# Minibinder substitutions against the ATP synthase CF1 epsilon subunit

An arginine on one of the target's strands offers a binder two kinds of chemistry: a long hydrocarbon stem to lean against and a charged tip that donates hydrogen bonds. It belongs to the CF1 epsilon subunit of ATP synthase from Eustigmatophyceae, here paired with a 74-residue minibinder. All structures and binding outcomes below are computed, not measured.

Target sequence: MLLKTKIIATNRTVEHKVQQAVLPTLSGEIGILPNHIPILTGLETGVVRLKIDGRWLPIIIVDGIAKVNNNELVLIVRILEEIQDLGEITLDQAKQALTEATEACTKATNPKDRLLATINFRRTLARYQALAFSANSSQI

Starting binder: EEKRRYYLVFTYDEEGNLIILILDDNGQIIAVIRSRRYLSLPDISIDFSSNSSSTVVVDDDDGVAVVFVLEEER

Folding the sequences together gives this model.
Amino acid sequence: MLLKTKIIATNRTVEHKVQQAVLPTLSGEIGILPNHIPILTGLETGVVRLKIDGRWLPIIIVDGIAKVNNNELVLIVRILEEIQDLGEITLDQAKQALTEATEACTKATNPKDRLLATINFRRTLARYQALAFSANSSQI
Amino acid sequence: EEKRRYYLVFTYDEEGNLIILILDDNGQIIAVIRSRRYLSLPDISIDFSSNSSSTVVVDDDDGVAVVFVLEEER
């Protein structure tokens, strides 16, 4: 009744057996349960949620691809971050970083700077969302 | 019966939308995945579960690209 899940990033690999996964696909969020039908989908920058032992673990990803087959979920992502990788950043600090990333998008005047600012904005938004999710899940 | 390599490339269009390319050993694009939908994929089977990938990160004037080298085992 568990889904074998493997997330491969540039310099690390994470493996879990999960009850459920929620993926930020290019077409919106989808839920993956054990014995899901085969799929191959793109992943946008966002938060992957893994249900392990009844608790949700948020994982930040930046761009990726997901394949489901034979009760195995494999993600290949460009960047992977877990909450502990963010260090001592608070939710308020993450919100401030998001405000700064938004301003950078507004100030970008050429296509390359706008692209880089947009990518950074999406990553910063995902970090904020993961921290907010973790804070809500920790509240009793 | 030989291993096949695939290259997974993450790149962006001018509007910042993600474009995912899958290339064969000859550098031919065999799949394109864009926002909103898969483009039609050929009959490819890529086994991600058994291999470590090698990664090259390229940051150039056209955008940010990361290349994963995937091996298909038989």
């Amino acid at each position: 009744m568990l889904l074998k899940t493997k997330i491969i990033a540039t310099n690390r690999t994470v493996e879990h057996k999960v009850q459920q996964a929620v993926l930020p696909t290019l077409s919106g969020e989808i839920g993956i349960l054990p014995n899901h039908i085969p799929i191959l989908t793109g992943l946008e920058t966002g938060v992957v949620r893994l249900k392990i032992d009844g608790r949700w673990l948020p994982i930040i990803i930046v761009d990726g691809i997901a394949k489901v087959n034979n009760n195995e979920l494999v993600l290949i992502v460009r960047i992977l971050e877990e909450i502990q990788d963010l260090g001592e950043i608070t939710l308020d600090q993450a919100k401030q970083a998001l405000t700064e990333a938004t301003e950078a998008c507004t100030k970008a005047t050429n296509p390359k700077d706008r692209l880089l600012a947009t990518i950074n904005f999406r990553r910063t938004l995902a970090r904020y969302q993961a921290l907010a999710f973790s804070a809500n899940s920790s509240q009793i | 019966e030989e291993k096949r390599r695939y290259y997974l490339v993450f790149t962006y269009d001018e509007e910042g939308n993600l474009i995912i390319l899958i290339l064969d050993d000859n550098g031919q694009i065999i799949a394109v995945i864009r926002s909103r939908r898969y483009l039609s994929l050929p009959d490819i089977s890529i086994d991600f579960s058994s291999n470590s990938s090698s990664t090259v990160v390229v940051d150039d004037d056209d955008g940010v690209a990361v290349v994963f080298v995937l091996e298909e085992e038989r």

The arginine is target R78. Near it lie the target's hydrophobic strand residues I65, V74 and I76, while a helix contributes L115, I119 and R122. In the starting model, binder F10, V66 and F68 rest against R78, and binder Y12 hydrogen-bonds to it and to target D63. Binder L8, F48, F68 and L70 cover target I76. Each variant is made from the running best, initially this design, and compared with it.

## G16F/S53I/D60E

The variant G16F/S53I/D60E is predicted to improve binding. Binder G16, on the second strand, offers only a backbone hydrogen bond to target R122. Phenylalanine keeps that bond and lays a ring against R114, L115 and T118 of the target helix. Binder positions 53 and 60 lose faint contacts with target I8 and K112, while binder L18 gains target L26.

The added helix coverage is a plausible cause, but the substitutions are not separated. All three enter the running best.

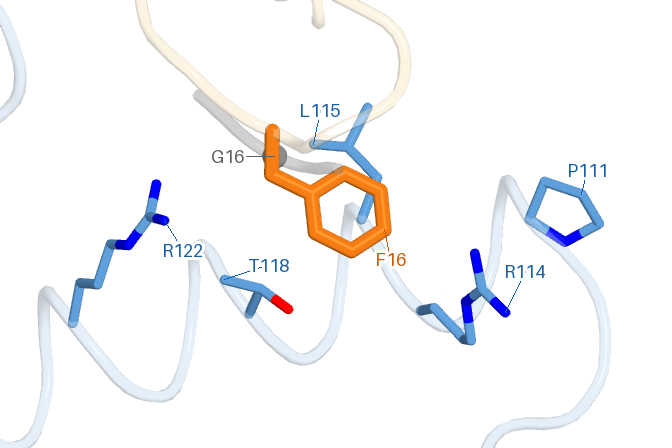
G16F beside target R114, L115, T118 and R122, with the old side chain in gray, the new one in orange and target residues in blue. Here and below, any dashes link polar atoms that lie close in one sampled model; some don't hold up in repeat predictions, and the text doesn't count them.

## V57E

V57E leaves predicted binding about the same. Neither valine nor glutamate at this position on the binder's fifth strand makes a steady target contact, so the new charge has no evident partner. V57 stays.

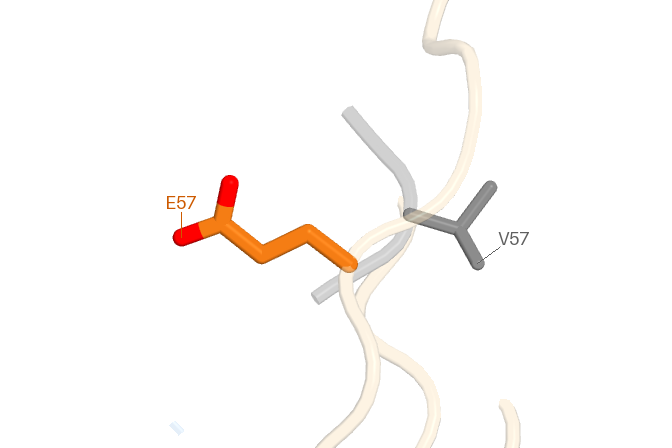
V57E, with the old binder laid onto the new pose and no target residue close enough to draw.

## E1M/G63V

E1M/G63V ranks level with the running best. The binder's N-terminal residue and loop position 63 lack lasting target contacts before and after, so the added hydrophobic groups cover nothing on the target. Neither is kept.

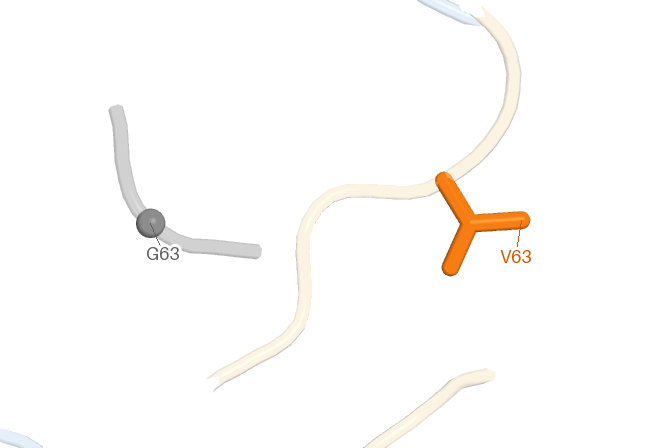
G63V, with the old binder superimposed on the new pose and no target residue near enough to show.

## I33L/F48H/D62E

I33L/F48H/D62E is predicted to impair binding. In the running best, binder strand residue I33 meets target L40 and I65, loop residue F48 covers target V74 and I76, and D62 has no steady partner. The variant cannot be placed reliably, so its contacts are unknown. A smaller, more polar histidine may suit the hydrophobic patch poorly, although the other substitutions could contribute. The set is discarded.

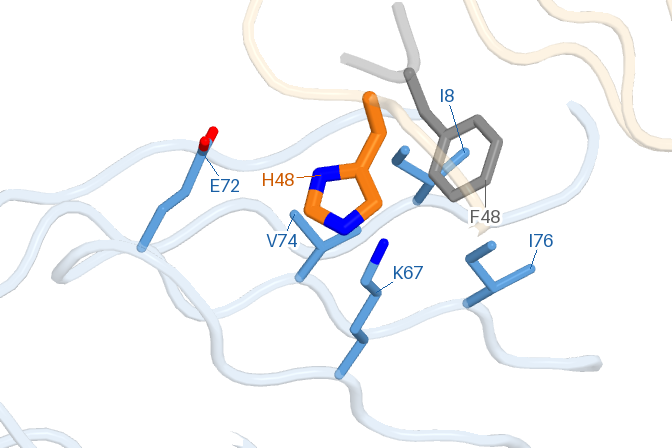
F48H with target I8, K67, E72, V74 and I76.

## L21K

With L21K, the ranking is essentially unchanged. Side chains along a strand alternate between faces, and although its neighbour I20 meets target I65, binder position 21 holds no target contact as leucine or lysine. Leucine is retained.

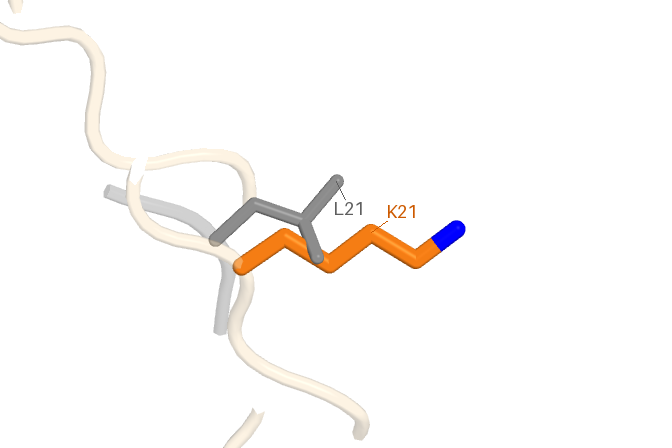
L21K, with no target residue within drawing range.

## G63D

G63D makes no appreciable difference to predicted binding. The binder's new loop aspartate reaches target L115, which glycine does not. Leucine offers a carboxylate neither a hydrogen bond nor an opposite charge, which may be why the contact adds little. Glycine stays.

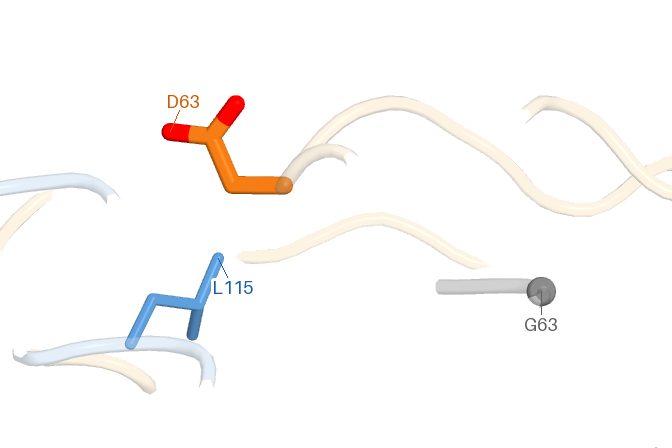
G63D beside target L115, with the old binder laid onto the new pose.

## F16I/I20S/F48M

F16I/I20S/F48M ranks far lower, and its position on the target is uncertain. The substitutions alter three hydrophobic contacts at once: binder F16 on the target helix, I20 on target I65, and F48 on target V74 and I76. Losing two rings and exchanging isoleucine for a small polar serine probably reduces coverage, but the loss cannot be apportioned. None is carried forward.

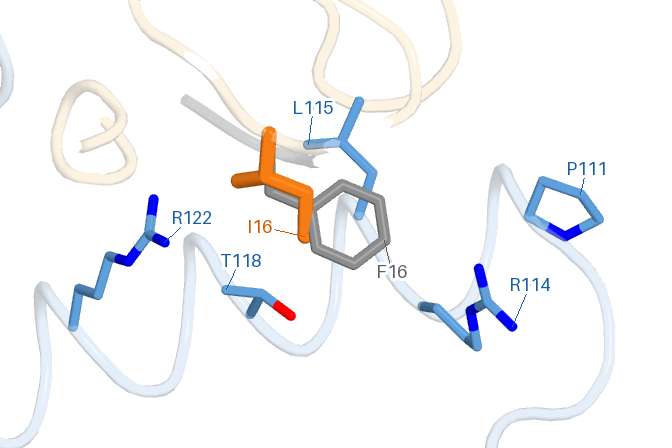
F16I near target R114, L115, T118 and R122, with the variant laid onto the earlier design's pose.

## L18M/E60Q/F68M

For L18M/E60Q/F68M, predicted binding is about equal to that of the running best. Binder M18 preserves leucine's contacts with target L26 and D63, and Q60 grazes target K112. On the sixth strand, M68 keeps target V77 and R78 but gives up A9, T10 and I76.

Elsewhere, binder L8 loses target I76 and I33 loses target I65. In exchange, binder I53 reaches target T10, T55 reaches R78, and D59 forms a salt bridge with K112. Gains and losses may cancel, and the variant is not adopted.

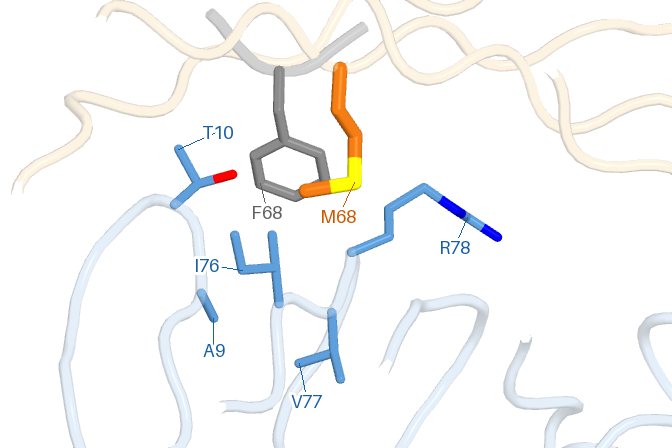
F68M with target A9, T10, I76, V77 and R78.

## F16D

F16D ranks about the same as the running best. The binder's aspartate loses target R114 but still touches L115, keeps the backbone bond to R122 and adds a hydrogen bond to T118. This part of the helix apparently accepts a polar interaction in place of aromatic coverage, so a ring is not required. F16 nevertheless remains.

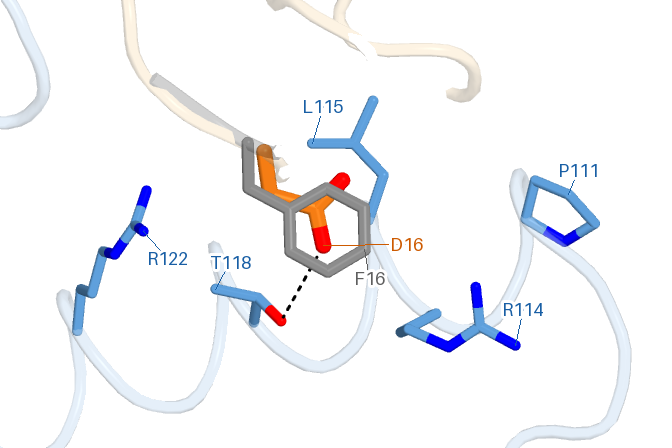
F16D with target R114, L115, T118 and R122.

## A65T/V67I

A65T/V67I is predicted to bind more tightly. Binder T65, in a loop, brushes target R78 where alanine has no steady contact. Position 67, on the sixth strand, stays off the target. These contacts hardly explain the gain, though both substitutions might help position binder V66 and F68. The pair joins the running best.

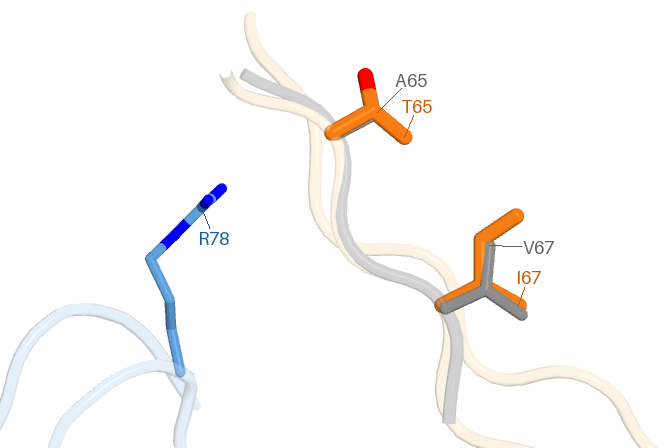
A65T and V67I with target R78.

## I20M/R34K/F48Y

I20M/R34K/F48Y is predicted to bind far more weakly, and no dependable model of the complex emerges. Beforehand, binder I20 meets target I65, R34 skims L26, and F48 nestles among L40, I65, K67, V74 and I76. Tyrosine's hydroxyl could be hard to accommodate in such hydrophobic surroundings, but the companion substitutions prevent a firm assignment. The running best stands.

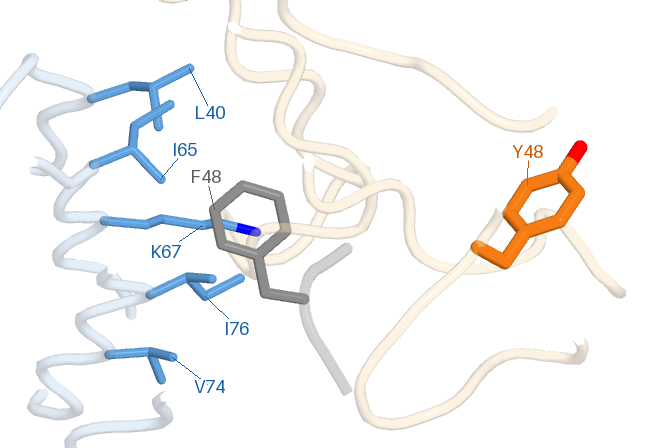
F48Y among target L40, I65, K67, V74 and I76, with the variant laid onto the earlier design's pose.

## R34S

R34S ranks higher. At this position on the binder's third strand, arginine and serine both make only glancing contact with target L26. The new interaction lies elsewhere, in a backbone hydrogen bond between binder D61 and target K112. Removing a long charged side chain may let the binder settle differently, though the local contacts give no explanation. S34 is carried forward.

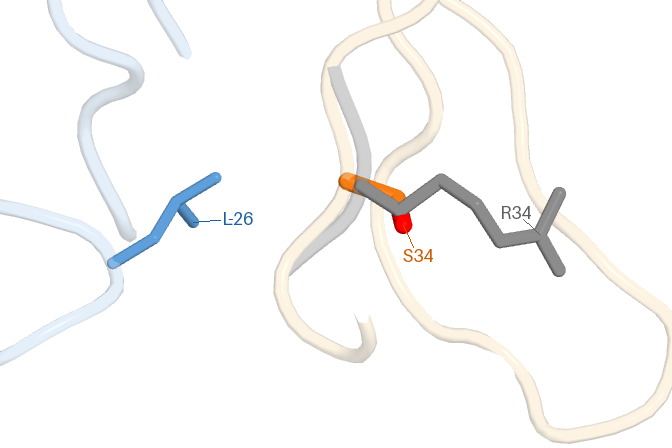
R34S beside target L26.

## F10Y/S50G/F68V

F10Y/S50G/F68V is predicted to impair binding severely. On the binder's first strand, Y10 keeps target D63, G64 and R78 and hydrogen-bonds to the backbone of I76, but loses phenylalanine's close fit against I65, I76 and V77. Binder G50 forfeits serine's hydrogen bond to target K6. Binder V68 only grazes target I76, whereas F68 covers T10, I76 and V77.

Binder Y12 also loses its bond to target R78 and its packing against R78 and D63. New contacts with target L26, P38 and L40 apparently cannot offset the thinner central interface. The variant is dropped.

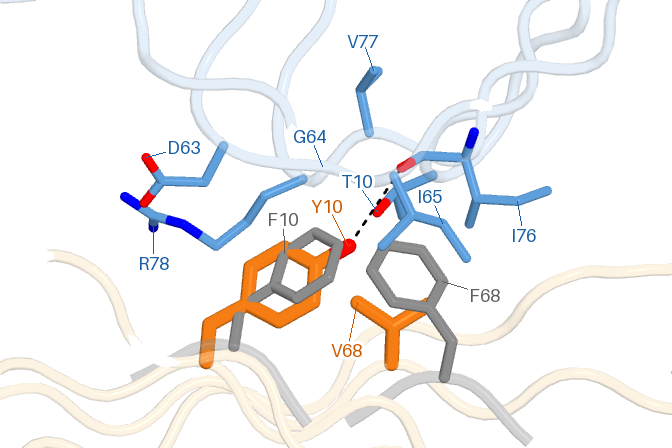
F10Y and F68V with target T10, D63, G64, I65, I76, V77 and R78.

## F10Y/P42F/T65Q

F10Y/P42F/T65Q ranks much lower, with no trustworthy placement on the target. It replaces the binder's central F10, the loop proline resting on target L40, and the threonine beside target R78. Removing proline may loosen its loop. F10Y is shared with the preceding variant, which casts suspicion on the hydroxyl without isolating it. Nothing is kept.

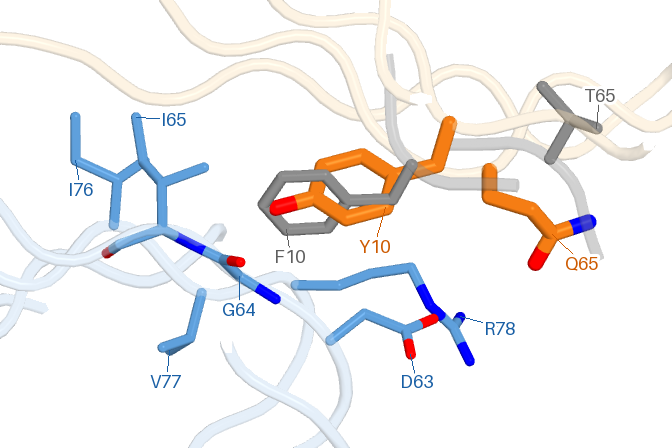
F10Y and T65Q with target D63, G64, I65, I76, V77 and R78.

## S34M/F48I/D62Q

Much weaker binding is predicted for S34M/F48I/D62Q. Binder M34 skims target L26 as serine does, and Q62 loses a faint contact with K112. Binder I48 only just reaches target K67 and I76, losing L40, I65 and V74. Binder F10 also withdraws from target I65, I76 and V77.

A salt bridge from binder D61 to target K112 and closer contact between T65 and R78 do not compensate. The likely lesson is that position 48 needs a ring's reach as well as hydrophobicity. The set is rejected.

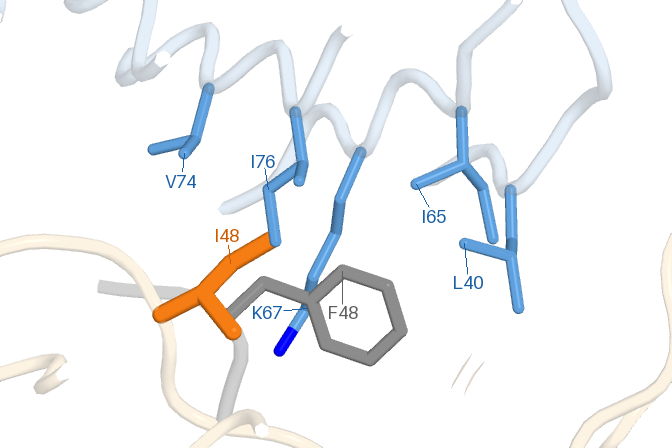
F48I with target L40, I65, K67, V74 and I76.

## G63V

G63V alone is predicted to impair binding. The binder's valine now meets target L115, L116 and I119, where glycine has no steady contact, while binder F10 loses target I65, I76 and V77. The substitution made no evident difference earlier, alongside E1M and off the target, so its effect seems to depend on the surrounding design. Glycine is retained.

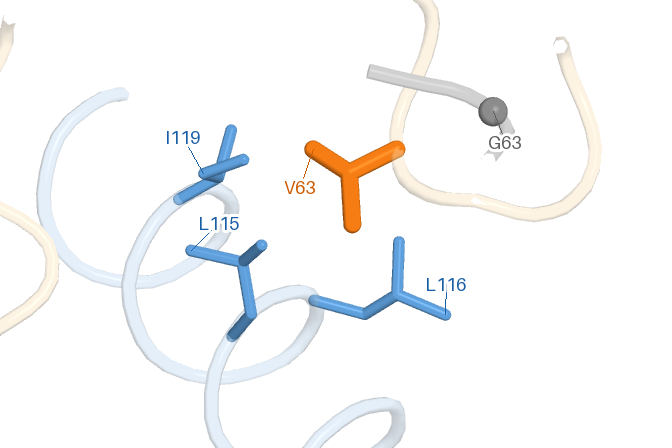
G63V with target L115, L116 and I119.

## N17W/Y38Q/P42M

N17W/Y38Q/P42M ranks far below the running best. Binder N17 and Y38, both on strands, lightly touch target R122 and L26 respectively, and loop residue P42 rests on L40. None of their replacements holds a target contact. Binder L18 gains target L26, but F10 loses I65, I76 and V77. The size of the drop may also reflect altered binder shape, particularly without the proline. The substitutions are discarded.

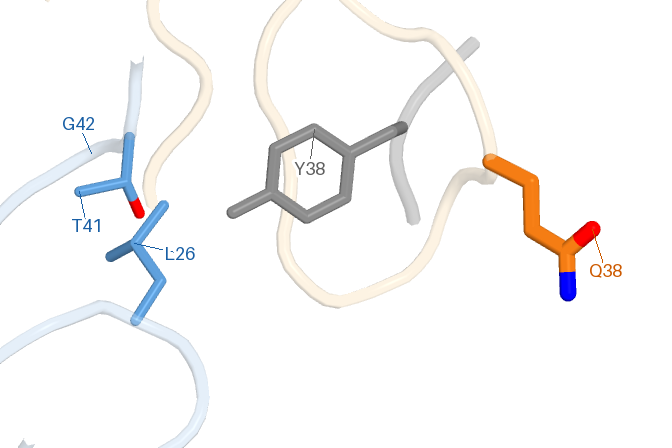
Y38Q with target L26, T41 and G42.

## S35K/S45D/N51L

S35K/S45D/N51L is predicted to improve binding. In the binder's loops, K35 touches target L26 less than serine does, and D45 remains at the fringe of target K67. On the fifth strand, L51 gains a light contact with target I8.

The clearer gains are indirect: binder L18 meets target L26, I20 meets G42, and Y38 hydrogen-bonds to the backbone of L40. Binder F10 again loses target I65, I76 and V77, so that loss alone need not lower a ranking. No substitution can be credited separately, and the variant becomes the running best.

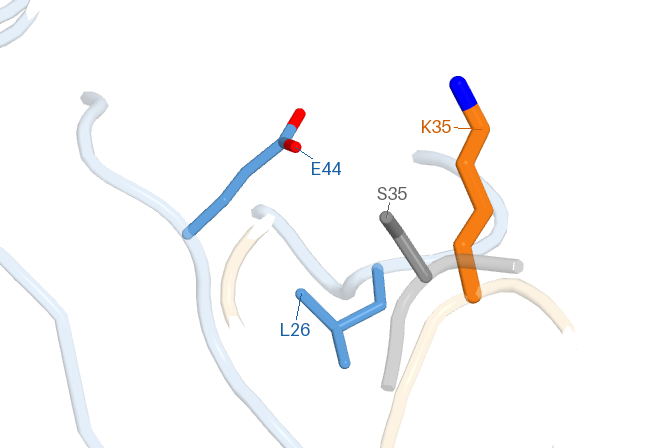
S35K with target L26 and E44.

## G63V

On this background, G63V is predicted to bind more weakly. Binder G63 lightly touches target K112 and L116, whereas valine instead makes a backbone hydrogen bond to R78. The contacts do not explain the decline. Branched valine may restrict the loop in ways that matter only in some designs, and glycine stays.

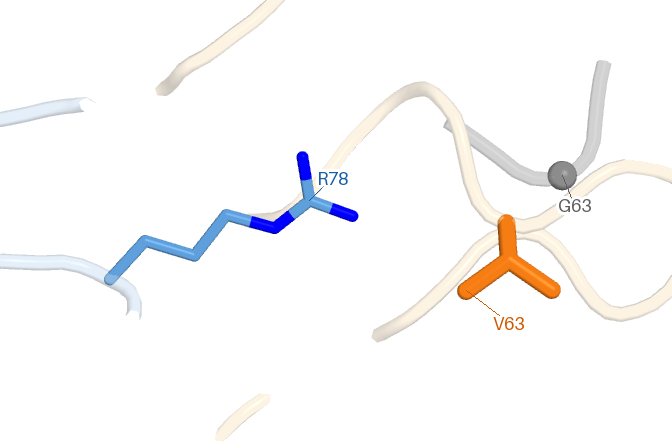
G63V beside target R78.

## What the predictions favor

The overall best design carries G16F/R34S/S35K/S45D/N51L/S53I/D60E/A65T/V67I. It ranks far higher than the start, and its interface is predicted with confidence.

Final binder: EEKRRYYLVFTYDEEFNLIILILDDNGQIIAVISKRRYLSLPDIDIDFSSLSISTVVVDEDDGVTVIFVLEEER

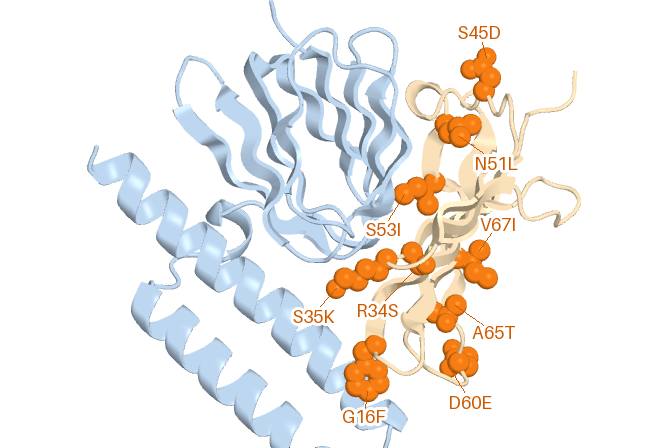
The final complex, with the target in pale blue, the binder in pale orange and side chains that differ from the start as orange spheres.

The predictions favor broad hydrophobic coverage of the target's strands. Binder L8, F48, F68 and L70 gather around target I76, I20 meets I65, and F10 spans D63, G64 and R78. Phenylalanine is the safest choice at binder positions 48 and 10, since every variant replacing either ranks lower, although none does so in isolation. Position 68 accepts methionine in one combination, while valine loses most of its contacts.

Against the target helix, binder Y12 and V64 cover L115 and I119, and position 16 accepts either phenylalanine or a hydrogen-bonding aspartate. Polar links complete the interface: binder Y12 and Y38 bond to target D63 and L40, and backbone hydrogen bonds join binder positions 16, 46, 49 and 61 to target R122, K67, K6 and K112.

Serine is favored over arginine at binder position 34. Valine at 63 is best avoided in the later designs, and replacing P42 calls for caution. Binder D47 remains close to the like-charged target E72, an untested possible liability. Above all, the predictions discourage giving up coverage of the central strands in exchange for scattered contacts at the edge.